Client: An arginine stands out on a strand of my target, the F17 fimbrial protein of Escherichia coli, at a site it shares with nonpolar side chains and exposed backbone.

The target sequence is: YDGKITFNGKVVDQTCSVTTESKNLTVKLPTVSANSLASSGKVVGLTPFTILLEGCNTPAVTGAQNVNAYFEPNANTDYTTGNLTNTASSGASNVQIQLLNADGVKAIKLGQAAAAQSVDTVAINDANVTLRYNAQYYATGVATAGDVTSTVNYTIAYQ

The starting minibinder, 70 residues long, is: MIKPSKFGISEEEFDEMFKKYLKRRFHEDVEYDVEEAKKEFPEFYEMVFINYLVYKLGLSEEQIEEYLKQ

Predicted complex (target, then binder):
């Protein structure tokens, strides 16, 4: 033969649903001074948020399973920084929204494939699962004053 | 208010970590009074503390809920 193609995949029996509250989640970051965002790489406005899952099968049903959000790339994705761009119509310049894991340190790399996005997994031990993340402002230069708004879609990924 | 020592965490260690989160949330150059910040921002304190329990101690949500009921 001249070549080989391998197909890999997975079929899962997990039944988690995102709660109604988490389907259209609004995360409100604090009002901050542009002085806190005065040079590229400066961060401020750290804000914890959660995504709540319900109706999950426990390990007695599925065996051990882990879960995380996969944050989907969209028109608001800056593939260089891995952050969300500001879509506010008369908004702040040089400011993005960065997503982080629960530790508030490990950044979530938007625009990467699921394996490279660096989203921590959570073990499914109960019918209810809470995914815990953070958002913050990220400066891409000297920020200007203005509104900051962005959006991202997510899907639930199983391990 | 939940105390870090109840989970075997040094209060000094947690207060230093919480102060870092206050600076990252509000203003890097401000020296925060941690005890006043806990009173002013109780929801933020609770979320930071619960996140710390999860990522540092590996507690499940069920274990955390059980502790919070006590």

How do they meet?

Consultant: All structures and binding effects here are computed, and none is measured in a laboratory. That arginine is target R132, touched by binder I50, N51 and E61. On the binder's first helix, Y21, R24 and R25 gather around target L46. On its third, F44 and M47 rest against target P48, while N51 and Y55 meet the target loop around A102.

Client: For the first step, predict the consequence of Y21K/R25L for target engagement.

Consultant: Probably far weaker engagement, with no reliable bound arrangement. In the start, Y21 hydrogen-bonds to the backbone of target D103, and R25 to target T47 and the L46 backbone. A leucine side chain cannot form such bonds, though either replacement could be responsible. The start remains the incumbent, our best design so far.

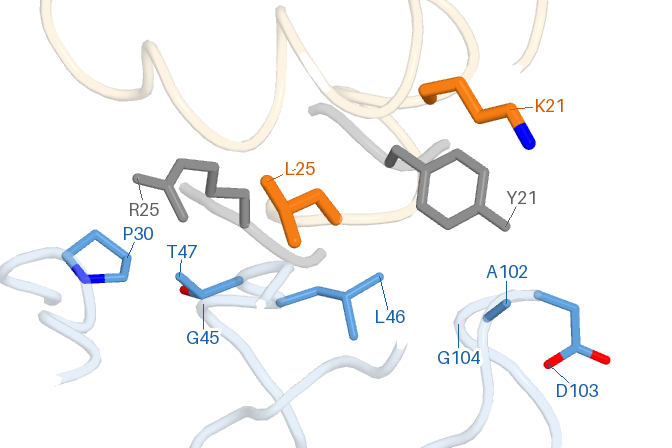
Y21K/R25L near target P30, L46, T47 and D103, with old side chains gray, new ones orange and target residues blue. Here and below, any dashes link polar atoms that lie close in one sampled model; the discussion ignores those that don't recur across predictions.

Client: Can R24M/R25Q/Y55V be regarded as beneficial for engagement?

Consultant: No, it is predicted to be severely detrimental, and the binder cannot be placed with confidence. Besides R25, it gives up R24, which hydrogen-bonds to target Q136 and the G104 backbone, and the ring against target A102 and D103. These losses cannot be weighed separately.

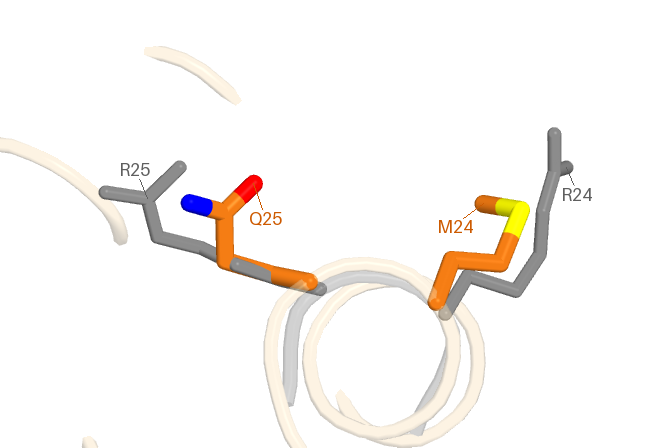
R24M/R25Q, with the old binder laid onto the new pose.

Client: Is Y55F predicted to strengthen or weaken binding?

Consultant: Neither; predicted binding stays about the same. Phenylalanine covers target A102 and D103 as tyrosine does, suggesting that the hydroxyl adds little. The incumbent stands.

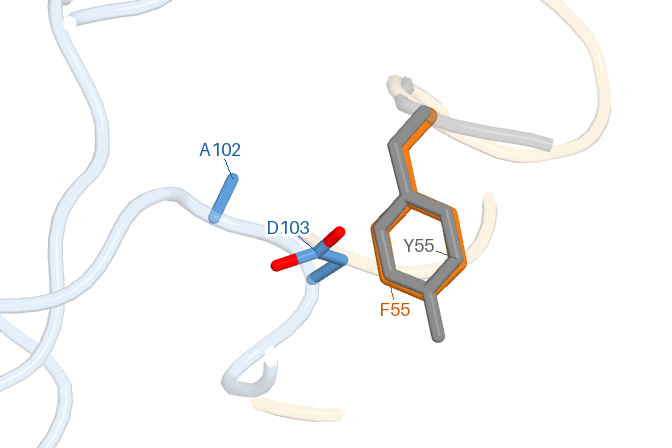
Y55F beside target A102 and D103.

Client: How would Y55F/E61D/E62K change the interaction?

Consultant: It isn't expected to change it, so the start stays. On the fourth helix, D61 keeps the salt bridge to target R132 and adds a hydrogen bond to the target T130 backbone. K62 removes a negative charge near target D126 but finds no steady partner. Losses elsewhere, including R24's bond to target Q136, may offset any benefit.

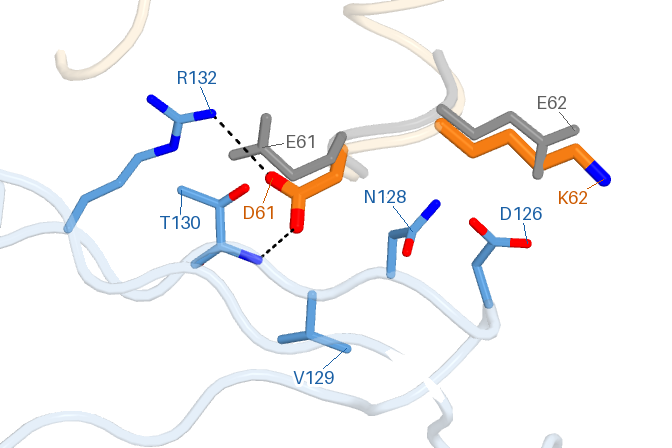
E61D/E62K near target D126, T130 and R132.

Client: What consequence do you predict for Y21K/Y55F/E61D?

Consultant: Probably stronger engagement, by the predictions, and this becomes the incumbent. K21 preserves tyrosine's contact with target L46 and its bond to the D103 backbone, and a positive charge may suit that acidic neighbor. F55 packs as before, and D61 again bonds to the target T130 backbone. The previous step hints that K21 matters, but position 62 differs too.

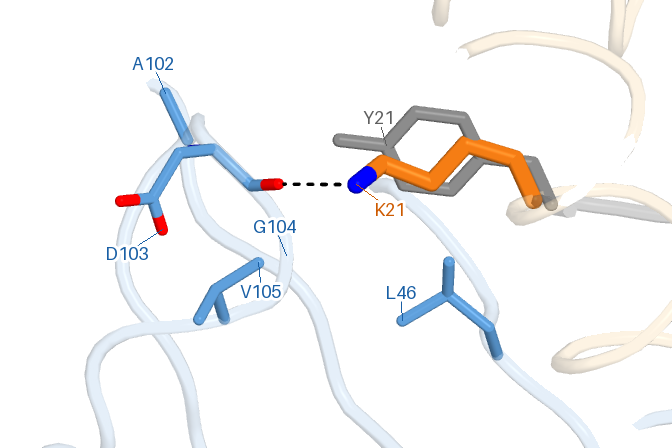
Y21K beside target L46, D103 and G104.

Client: Can K21N/R24T/V54T be considered beneficial?

Consultant: No, it is modelled as detrimental. N21 retains lysine's contacts, and T54 gains a hydrogen bond to target R132. T24 keeps the backbone pairing with target G45 and L46, but loses the packing against L46 and the bonds to G104 and Q136. Threonine may be too short, although its effect isn't isolated.

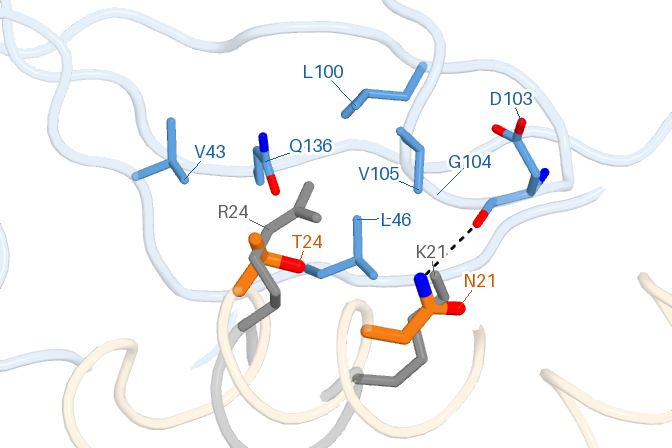
K21N/R24T near target V43, L46, D103, G104 and Q136.

Client: Is the R24L/I50W variant predicted to strengthen or weaken binding?

Consultant: Predicted to weaken it greatly. L24 still lies against target L46 but cannot bond to G104 or Q136. W50 meets target R132 as isoleucine does, while neighboring binder N51 loses its bond to the target A102 backbone. The bulky ring may unsettle the fit, compounding the losses at position 24.

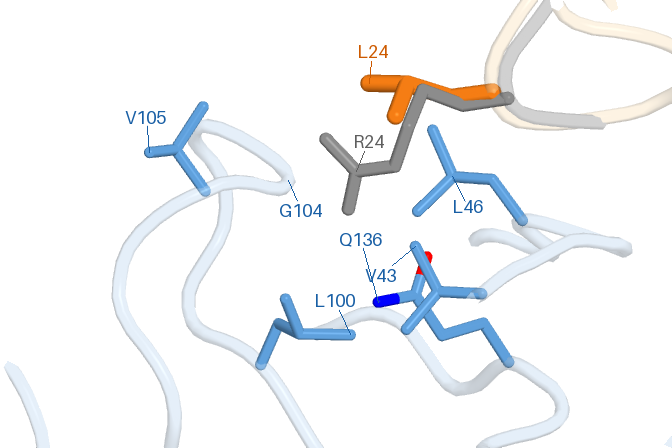
R24L among target V43, L46, G104 and Q136.

Client: How would R25V/M47N/E62N change the interaction?

Consultant: It would be expected to weaken it sharply, and no dependable complex emerges. Valine cannot reproduce R25's side-chain hydrogen bonds, and asparagine is shorter and more polar than the methionine against target P48 and F49. Any relief from removing the charge near target D126 appears insufficient.

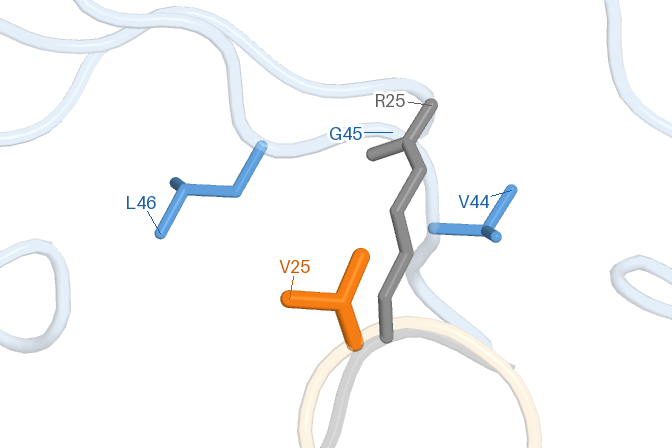
R25V near target V44, G45 and L46, with the old binder laid onto the new pose.

Client: Predict the consequence of H27G/F55V.

Consultant: Stronger engagement is predicted, and both replacements join the incumbent. V55 still contacts target A102 and D103, so a ring seems unnecessary there. Binder loop position 27 only grazes target S36 before, and S36 and V44 after. Glycine may let that loop turn more easily, but the contacts don't explain the gain; binder E28 even loses its salt bridge to target K42.

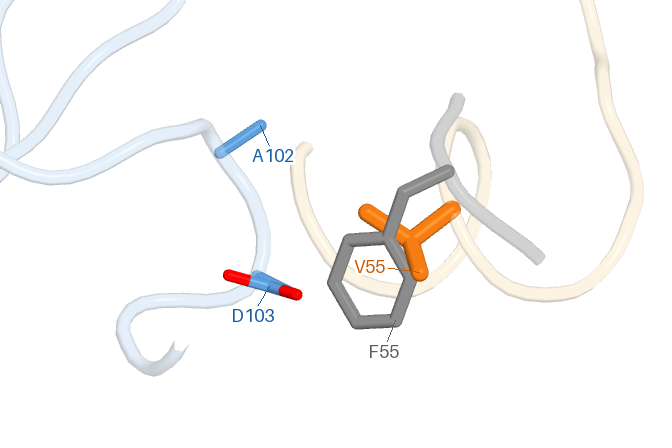
F55V beside target A102 and D103.

Client: Can R25Y/D61S/E62Y be regarded as beneficial?

Consultant: No, it is computed to be highly detrimental, leaving the binder's placement uncertain. Serine cannot keep D61's salt bridge to target R132, and tyrosine is a poor mimic of the arginine that bonds to target L46 and T47. Two separate attachment points are probably disturbed at once.

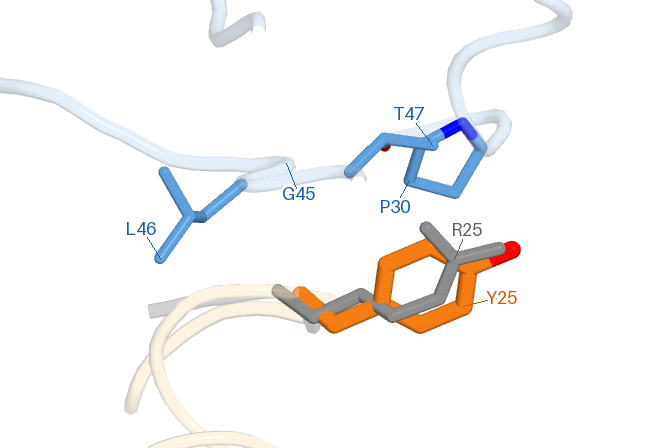
R25Y near target P30, G45, L46 and T47.

Client: Is R24M/M47Q predicted to strengthen or weaken binding?

Consultant: Neither; predicted binding is similar, and the incumbent stays. M24 loses the bonds to target G104 and Q136 but keeps the backbone pairing and the packing against L46. Q47 holds target P48 while releasing F49, and binder N51 gains a bond to target R132. R24's side-chain bonds therefore seem dispensable in this setting.

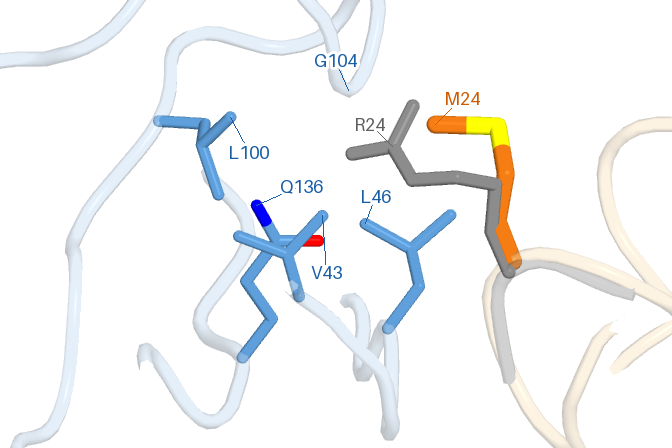
R24M among target V43, L46, G104 and Q136.

Client: How would K23F/V54S/V55I change the interaction?

Consultant: It would weaken it greatly, according to the predictions. Before and after, position 23 only brushes target V44, position 54 brushes target R132, and position 55 rests on target A102 and D103. Binder R24 loses its bonds to target G104 and Q136, but the previous step tolerates that, so the contacts leave this large drop unexplained.

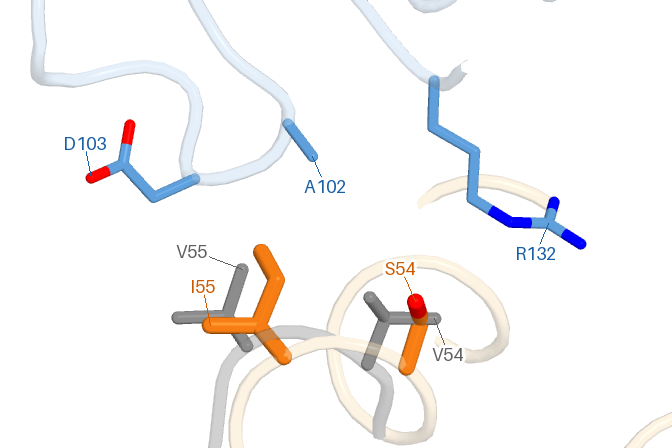
V54S/V55I near target A102, D103 and R132.

Client: What is the predicted consequence of M47Y/I50L?

Consultant: Probably weaker engagement, as modelled. Y47 touches target P48 but not F49. L50 scarcely reaches target R132, where isoleucine packs, and binder D61 loses its salt bridge to that arginine. A looser hold on R132 is a plausible cause.

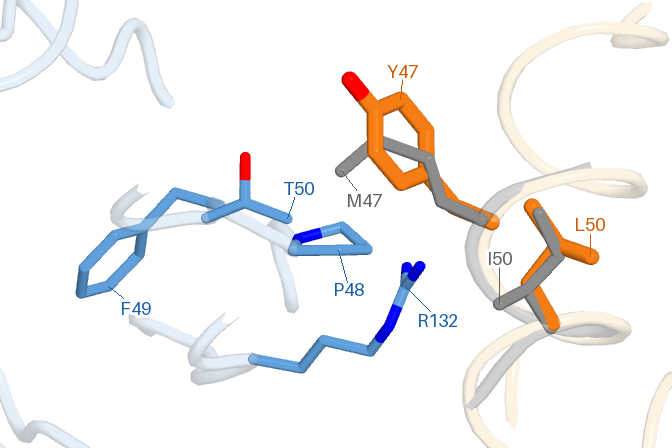
M47Y/I50L near target P48, F49, T50 and R132.

Client: Can K21N alone be regarded as beneficial?

Consultant: No, it is predicted to be inconsequential, so K21 stays. Asparagine only skims target L46 and drops the bond to the D103 backbone. Elsewhere, binder N51 loses contacts while binder E62 gains a bond to the target D126 backbone. Lysine's charge thus appears unnecessary here.

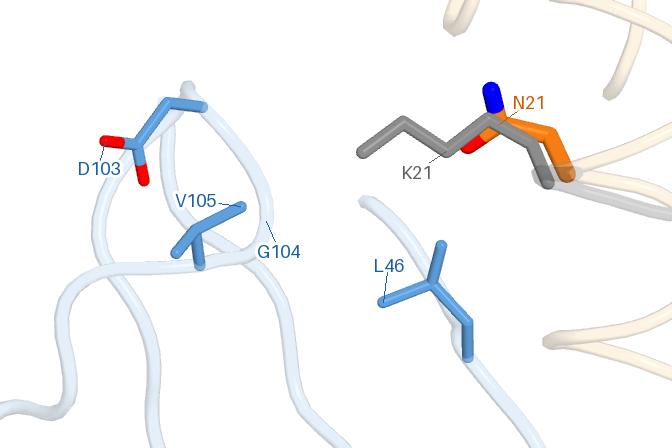
K21N beside target L46, D103, G104 and V105.

Client: Is M47H predicted to strengthen or weaken binding?

Consultant: Predicted to strengthen it, making this the incumbent. Histidine keeps the contact with target P48 and gives up F49. Binder N51 gains a hydrogen bond to target R132, and binder D61 settles against that arginine while losing its bonds to target T130. A compact ring may suit the proline's face. Similar shifts around R132 accompany R24M/M47Q without a gain, so they may not be the whole explanation.

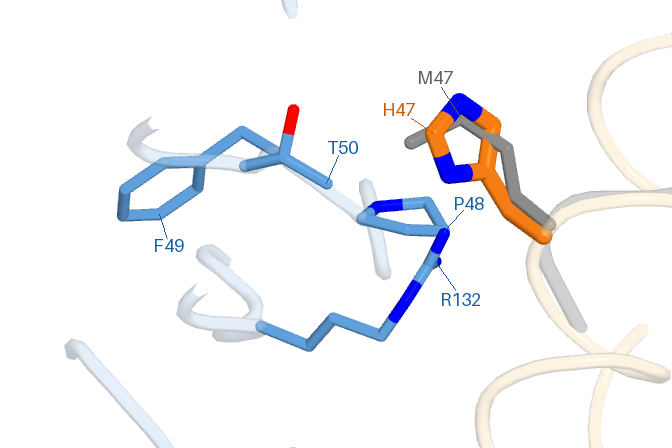
M47H near target P48, F49, T50 and R132.

Client: How would R24H/H47G/N51F change the interaction?

Consultant: It would weaken it drastically in the predictions, which give no trustworthy binding mode. Glycine leaves no side chain for target P48, phenylalanine cannot make N51's bonds to target A102 and R132, and histidine lacks R24's reach. Any of these could contribute.

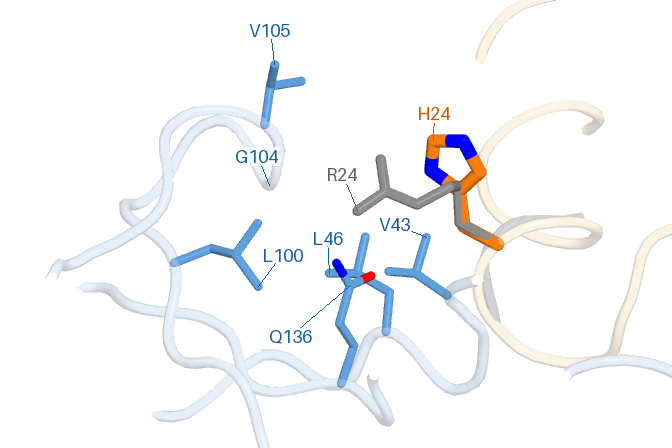
R24H among target V43, L46, G104 and Q136.

Client: Predict the consequence of R24Y/R25S for engagement.

Consultant: Far weaker engagement is expected, with no well-defined complex. The incumbent's adjacent arginines both lie against target L46 and hydrogen-bond around it. A rigid ring and a short serine probably cannot reproduce that fit.

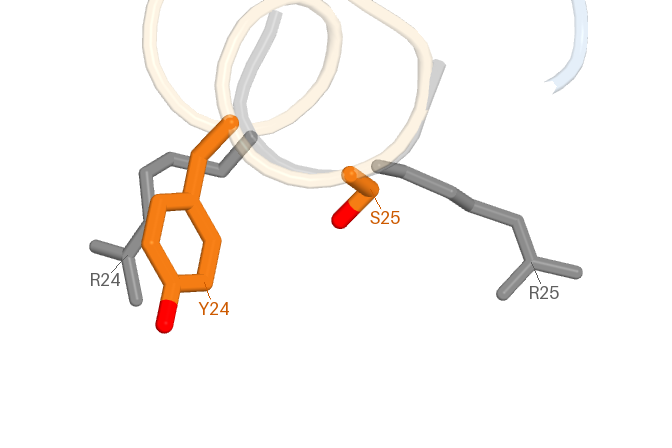
R24Y/R25S, with the old binder laid onto the new pose.

Client: Which design ranks highest overall?

Consultant: The one carrying Y21K/H27G/M47H/Y55V/E61D, whose predicted binding is far better than the start's, with a confidently modelled interface.

Its sequence is: MIKPSKFGISEEEFDEMFKKKLKRRFGEDVEYDVEEAKKEFPEFYEHVFINYLVVKLGLSDEQIEEYLKQ

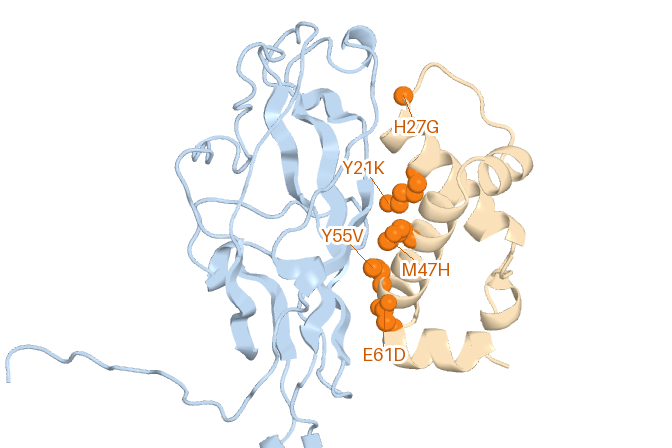
The whole final complex, with the target pale blue, the binder pale orange and side chains that differ from the start as orange spheres.

Client: What does this target want from a binder?

Consultant: The predictions favor a first helix whose positions 24 and 25 pair with the target backbone at G45 and L46. Arginine is the safest choice at 25, where it packs against target P30 and L46 and bonds to T47. Every variant replacing it fares far worse, though none replaces it alone. Position 24 seems to suit a long, flexible side chain, either arginine or, in one setting, methionine. Position 21 accepts lysine or asparagine.

On the third helix, they favor F44 and H47 against target P48, N51 bonding to the target A102 backbone, and a nonpolar residue at 55, where valine suffices. Target R132 is best surrounded by binder I50 for packing, N51 for hydrogen bonding and an acidic residue at 61 for a salt bridge. With the caution that these changes come in combinations, the predictions argue against replacing R25, putting leucine or tryptophan at 50, removing the side chain at 47, or giving up the polar group at 51 or the charge at 61.